# Binding a Brassica FF domain-containing protein

A lone tryptophan sits in a loop at this binding site, among helices bearing acidic, basic and hydrophobic side chains. It belongs to the target, an FF domain-containing protein from Brassica, of which the sequence shown may be one domain.

Target sequence: MVVEACVKRTEALEVKNKIAERMLERQEAFSVENVLEILYALPEVREWSPLYEAAMETLIDNEGNRRAFVTMKTDEAKIRFLELRTKIKRDDD

The starting design was a three-helix minibinder of 87 residues: SPSPRFINDQKLNYFLIRVARRKVREKREVIANGEADFGDPNTLTAGELDQVEAIIDEFEAQVAEVTTEAGMKALLSAISELVEFLN

Predicted starting complex, target first:
């Protein structure tokens, strides 16, 4: 019991260290957190609409999509990019 | 009544938790099908996935208990990092 608990605690610390190490290697400008903040600020994307939810999934899963989304020059371009990638329109219910 | 920002961040945290649990399930399926490449240092073992799920459970409990905007935002930062790690 005590030996098993120590092994599990050590494994948990090792996983937490792996997470921290990987986050040091990424660029915050294209992080999930930053990109989702930009998505929340788009006035023509309704919060928690089908497009909003699908956009979150595609942006969460793919750094290339995050990079493209961030670099689009206008809100309209960003929304059209999301519509293209998700196959969902901003007015879909 | 909570602010619109708190409500949105709370919903987002629950959404991100669901995404994280889905990614863990997908990784467990790869292991179960005999398709995991344990020579790859980025491949998580079943034991490491157990630890990831324990971390997810801890975050979910905190999302349920936190009442401040700052606290909810701090959870958003931490949970989003976990989701990126699982990619």
């Amino acid at each position: 019991m005590v030996v098993e608990a120590c092994v599990k605690r050590t494994e948990a610390l090792e996983v937490k260290n792996k997470i921290a190490e990987r986050m040091l290697e990424r660029q915050e400008a294209f992080s999930v957190e930053n990109v989702l903040e930009i998505l929340y600020a788009l006035p023509e994307v309704r919060e928690w609409s089908p497009l909003y939810e699908a956009a979150m999934e595609t942006l969460i899963d793919n750094e290339g999509n995050r990079r493209a989304f961030v670099t689009m020059k206008t809100d309209e371009a960003k929304i059209r990019f999301l519509e293209l990638r998700t196959k969902i329109k901003r007015d879909d219910d | 009544s909570p602010s619109p920002r708190f409500i949105n961040d709370q919903k987002l945290n629950y959404f991100l938790i669901r995404v994280a649990r889905r990614k863990v399930r997908e990784k467990r399926e790869v292991i179960a099908n005999g398709e995991a490449d344990f020579g790859d240092p980025n491949t998580l073992t079943a034991g490491e996935l157990d630890q990831v799920e324990a971390i997810i459970d801890e975050f979910e409990a905190q999302v349920a208990e936190v009442t401040t905007e700052a606290g909810m935002k701090a959870l958003l930062s931490a949970i989003s990092e976990l989701v990126e790690f699982l990619n």

Every structure and binding outcome here came from computation, and none from experiment. Each round applied substitutions to the current lead, initially the starting design. Substitutions always refer to the binder.

## Round 1: N8S+E48P+E84S

This variant was predicted to bind far more weakly than the start. On binder helix 3, E84 had paired with target R26, hydrogen-bonded to the V32 backbone and lain against M23, S31 and V32. Serine only grazed R26 and V32. Binder S8 traded target Y40 and W48 for a hydrogen bond to E47, while P48 lost the salt bridge to target K18 and may have strained helix 2.

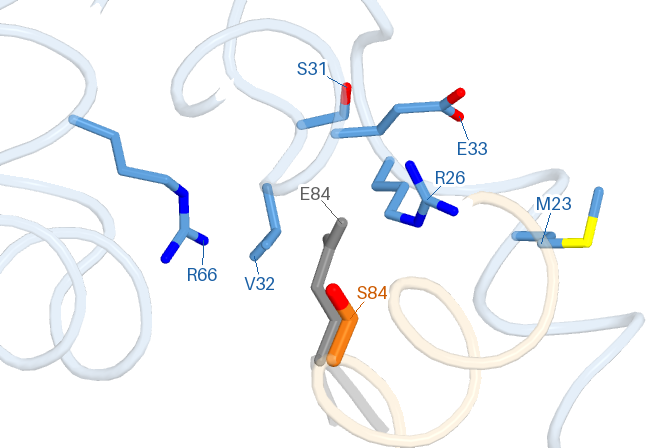
E84S near target M23, R26, S31 and V32, with the old side chain gray, the new one orange and target residues blue. Throughout, dashed lines are the polar contacts of just the one model drawn; the description keeps to bonds found in a majority of the models.

## Round 2: I55E+E84L

The calculation strongly disfavored this pair and gave no reliable model of the complex. Leucine cannot reproduce the polar bonds of binder E84, and I55E put a charge where helix 2 had touched target K16. Either could have contributed.

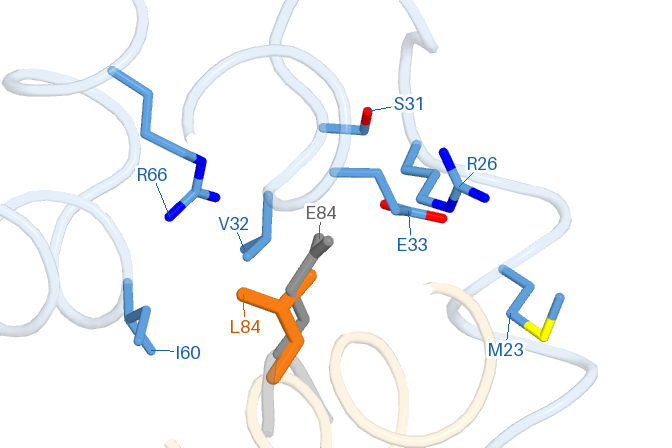
E84L beside target M23, R26, S31 and V32.

## Round 3: P4M+E48D

Binding was predicted to weaken. Binder position 4 had no lasting target contact with either side chain. On helix 2, D48 kept the salt bridge to target K18 but lost contact with V15, suggesting that reach mattered here.

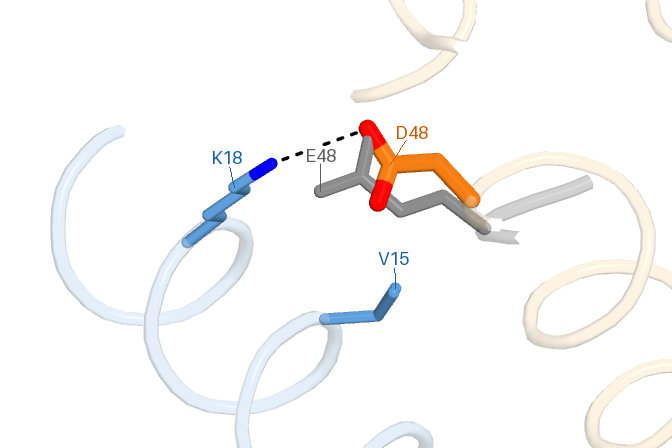
E48D with target V15 and K18.

## Round 4: I55V+E81W

These substitutions were disfavored by the calculation. On binder helix 3, W81 lay against target R22, M23 and R26 but gave up the glutamate's salt bridge to R26. Binder V55 lost target K16 and only brushed C6 and T10. The added aromatic surface apparently did not repay those losses.

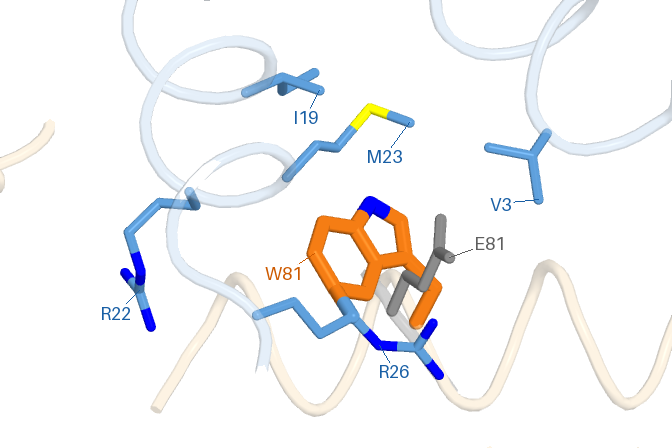
E81W among target R22, M23 and R26.

## Round 5: Q51D+E84W

Predicted binding fell sharply, and the binder could not be placed with confidence. Q51 on helix 2 had rested against target E11, A12 and V15, so aspartate may have been repelled by E11. Tryptophan at binder position 84 offered bulk but no charge to complement target R26.

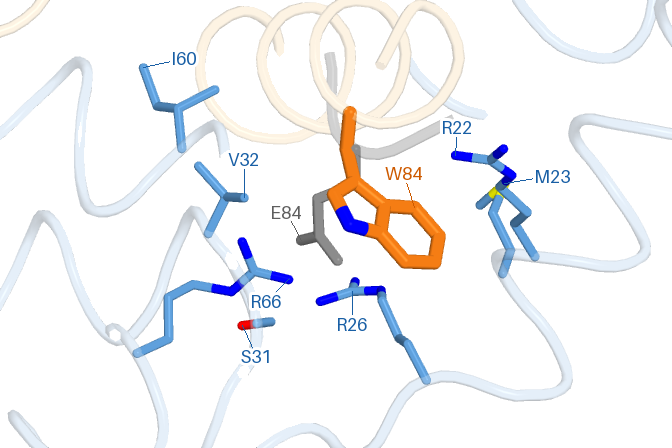
E84W near target M23, R26, S31 and V32.

## Round 6: N42Y+E84I+N87R

This combination was predicted to bind much more weakly, with no dependable bound structure. Besides replacing E84, it removed the binder's loop asparagines N42, which had hydrogen-bonded to target R22, and N87, which had bonded to the target's I60 backbone. Their separate effects could not be resolved.

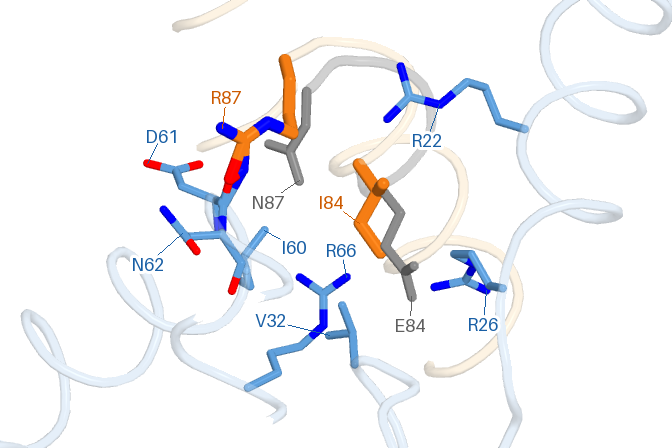
E84I and N87R with target R26, V32, I60 and D61.

## Round 7: Q51M+K73R+S77M

The calculation heavily disfavored this variant. Binder helix 3 loosened its hold on target E33: R73 paired only with E37, and M77 lacked the serine's hydrogen bond to E33. That target carboxylate also lay close to binder E84, a possible source of repulsion. On helix 2, M51 lost target V15.

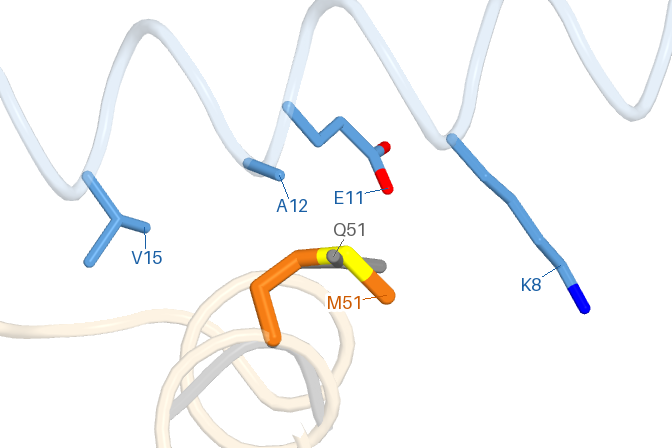
Q51M facing target K8, E11, A12 and V15.

## Round 8: Q51M+N87M

The methionines were predicted to weaken binding. Binder M51 again kept target E11 and A12 but lost V15, while M87 touched target I60 without the former backbone hydrogen bond. A new salt bridge from binder R22 to target E57 apparently did not compensate.

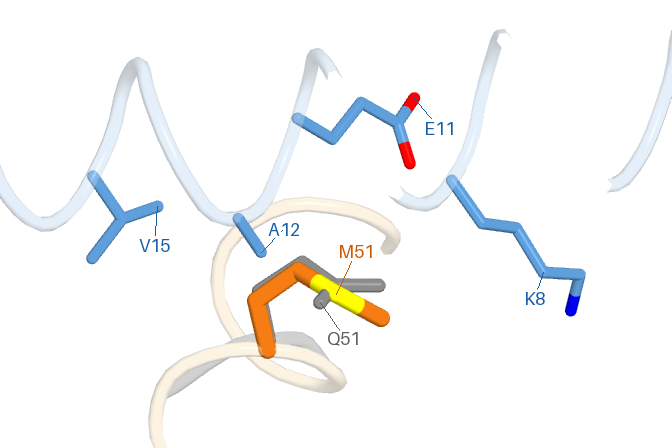
Q51M alongside target E11, A12 and V15.

## Round 9: I55V+K73L+E84Q

Much weaker binding was predicted, and no convincing complex emerged. Glutamine preserved the size of binder E84 without its charge, and leucine removed the charge that K73 had offered target E33 and E37. Lost attraction along helix 3 was a plausible cause, though I55V may have added to it.

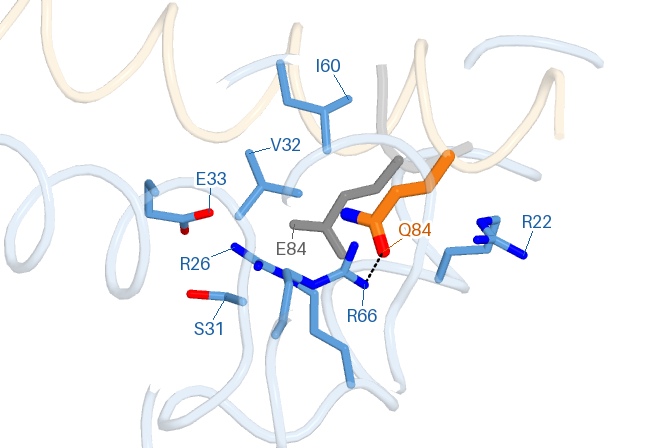
E84Q near target R26, S31, V32 and E33.

## Round 10: R5V+E84D

This pair was strongly disfavored by the calculation, leaving the binder's placement uncertain. On helix 1, R5 had paired with target E37 and leaned on Y40, a role valine was poorly suited to fill. Binder D84 retained its charge but may have been too short to span target R26 and the V32 backbone.

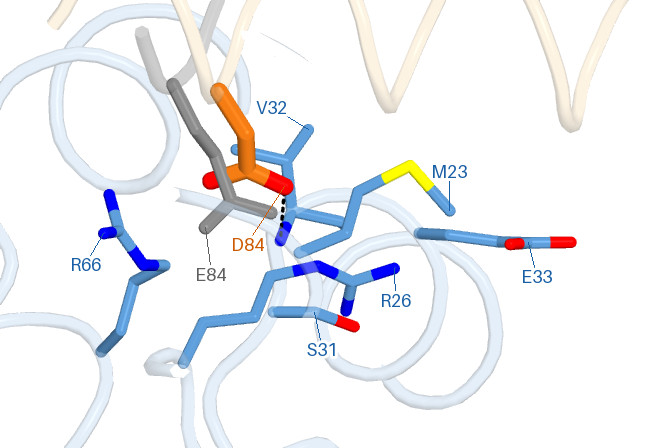
E84D beside target M23, R26, S31 and V32.

## Round 11: I55M+F85I

The variant was predicted to bind more weakly. At the end of binder helix 3, I85 still touched target K18, I19 and R22, but the backbone hydrogen bond to R22 disappeared. So did the bonds from binder N42 to target R22 and from E84 to target R26, suggesting a local shift. Binder M55 exchanged target K16 for glancing contact with V15 and I19.

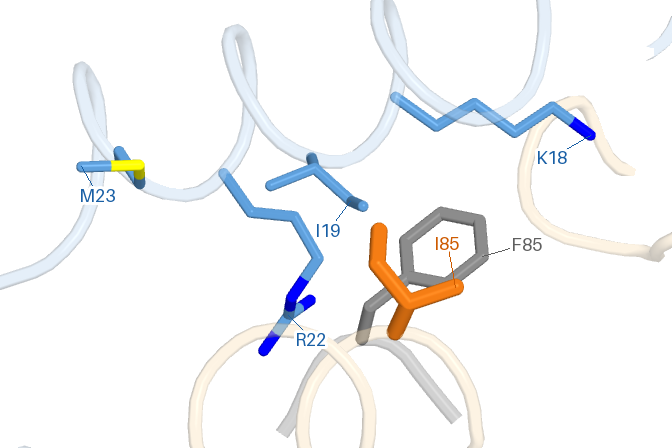
F85I among target K18, I19, R22 and M23.

## Round 12: K11R+E81M

Together these were predicted to weaken binding. On binder helix 1, R11 lay against target W48 as lysine had. Binder M81 kept target M23 but lost the salt bridge to R26, and N42 lost its bond to target R22. As in round 4, hydrophobic contact seemed a poor replacement for the acid at position 81.

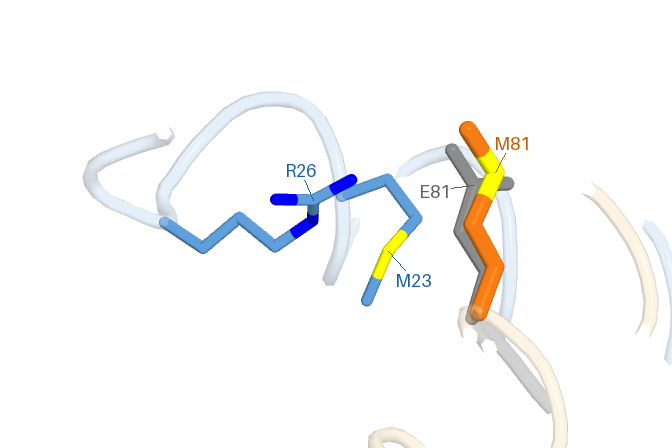
E81M with target M23 and R26.

## Round 13: K11R+E48Q

This variant was predicted to bind more tightly and became the current lead. Binder R11 stayed against target W48 and this time also paired with E53. Binder Q48 gave up the salt bridge to target K18, kept V15, touched E11 and hydrogen-bonded to E14. A neutral amide plausibly suited those acidic neighbors, although neither substitution was tested alone.

Elsewhere, the backbone of binder P41 bonded to target K18, binder V52 met target V15, and binder N42 lost target R22.

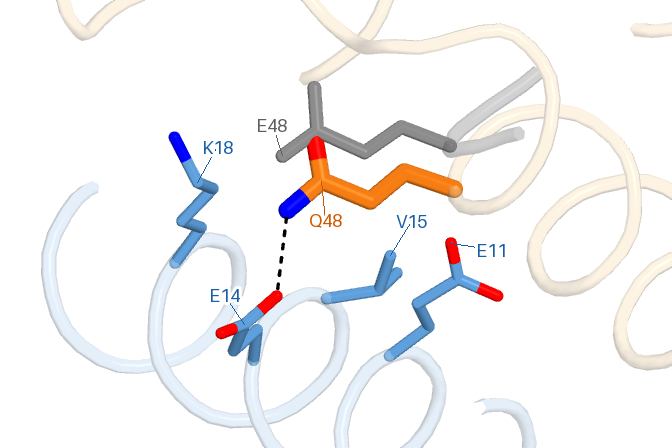
E48Q among target E11, E14, V15 and K18.

## Round 14: L12T+Q48E

The calculation favored this pair over the current lead, so both were carried forward alongside R11. On binder helix 1, L12 had nestled against target L36 and W48, whereas T12 only skimmed them and M56. Binder E48 regained target K18 but sat near the like charge of E14, and the P41 and V52 contacts vanished. Binder L76 newly touched target E33, but the contacts did not clearly explain the gain.

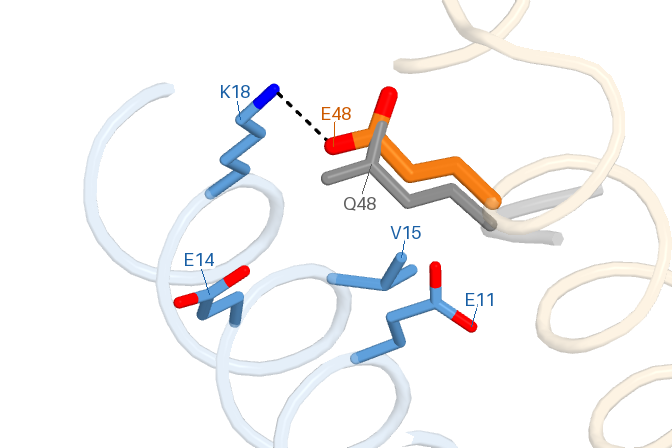
Q48E with target E11, E14, V15 and K18.

## Round 15: T12V+Q51E

These substitutions were predicted to weaken binding greatly and were not kept. Binder V12 made closer contact with target W48 and M56 than threonine had. Binder E51, however, lost target V15 and brought a negative charge next to E11. Repulsion was a likely explanation, though the effect of valine was not isolated.

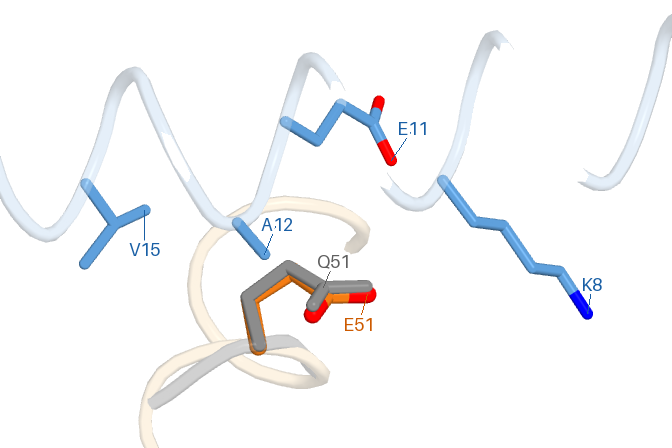
Q51E facing target K8, E11, A12 and V15.

## Round 16: R11K+E48Q+F59Y

This combination was predicted to strengthen binding and became the current lead, retaining T12. Binder Q48 replaced the like-charge approach to target E14 with a hydrogen bond, and the P41 and V52 contacts returned. Binder K11 kept target W48 without the salt bridge to E53, and I55 lost target K16. Position 59 on helix 2 had no persistent target contact before or after, so any contribution from tyrosine was probably indirect.

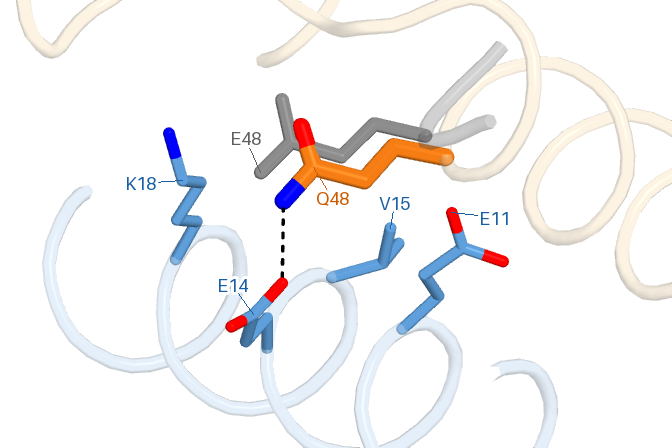
E48Q beside target E11, E14, V15 and K18.

## Round 17: K11E+R22K+E84N

Weaker binding was predicted, and the current lead stood. Binder N84 lost the salt bridge to target R26 and the bond to the V32 backbone. On helix 1, K22 paired with target E57 but no longer with D61. Binder E11 gained a hydrogen bond to target W48 while binder N8 lost its own, so that exchange probably offered little.

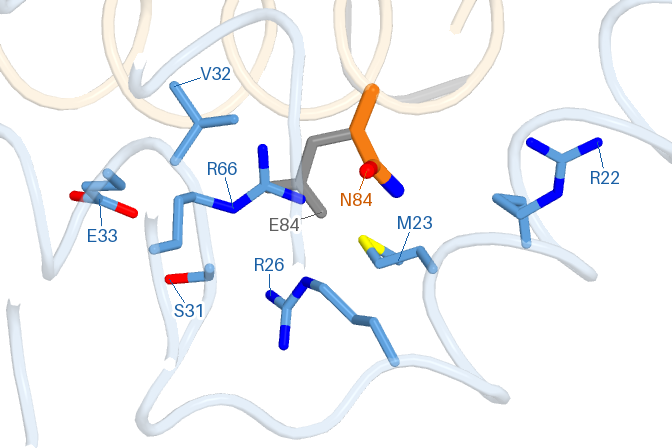
E84N near target R22, R26, V32 and R66.

## Round 18: R5S+K11I

The calculation disfavored this pair, and neither was kept. Binder I11 still lay against target W48, but S5 lost the arginine's contacts with target E37 and Y40. Salt bridges also disappeared from binder R22 to target E57 and from K73 to target E33 and E37, suggesting a wider loosening over the acidic surface.

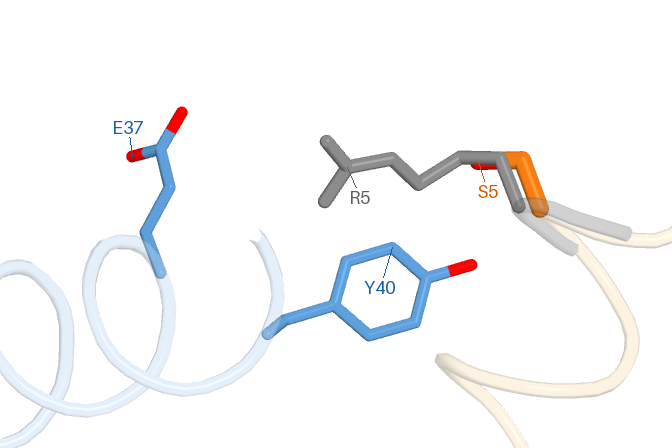
R5S with target E37 and Y40.

## What this target wants from a binder

The best design came from round 16 and differed from the start by L12T+E48Q+F59Y. It was predicted to bind far more tightly than the start, with a confidently modelled interface.

Final sequence: SPSPRFINDQKTNYFLIRVARRKVREKREVIANGEADFGDPNTLTAGQLDQVEAIIDEYEAQVAEVTTEAGMKALLSAISELVEFLN

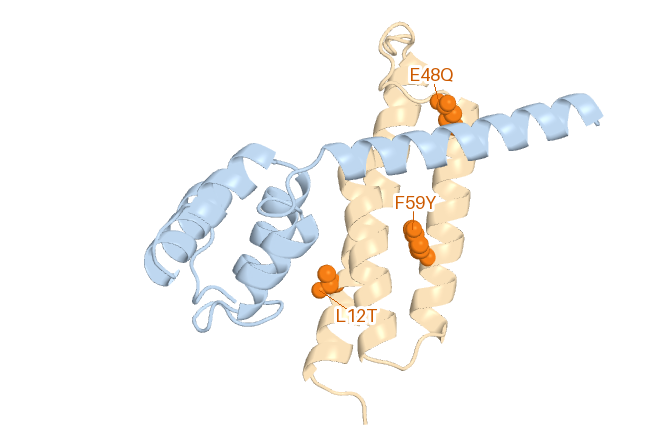
The whole final complex, with the target pale blue, the binder pale orange and side chains that differ from the start as orange spheres.

On binder helix 3, the predictions favored glutamates at 81 and 84 facing target R26. Every variant that replaced E84 fared worse, usually far worse, although each carried other substitutions too. They also favored keeping K73 and S77 at target E33, and aromatic F85 against target K18 and I19.

On helix 1, they favored basic R5, R22 and K23 opposite target E37, E57 and D61. Binder N8, a lysine or arginine at 11, and F15 surrounded target W48, with a small threonine at 12 against target M56. Hydrophobic F15, L16 and V19 covered target I60 but were never varied.

On helix 2, the preferred design placed neutral glutamines at 48 and 51 near the target's acidic E11 and E14, though glutamate at 48 also appeared in an improved variant. Overall, the predictions argued against an acid at binder position 51, shorter side chains at 5, 48 or 84, and trading salt bridges for hydrophobic bulk.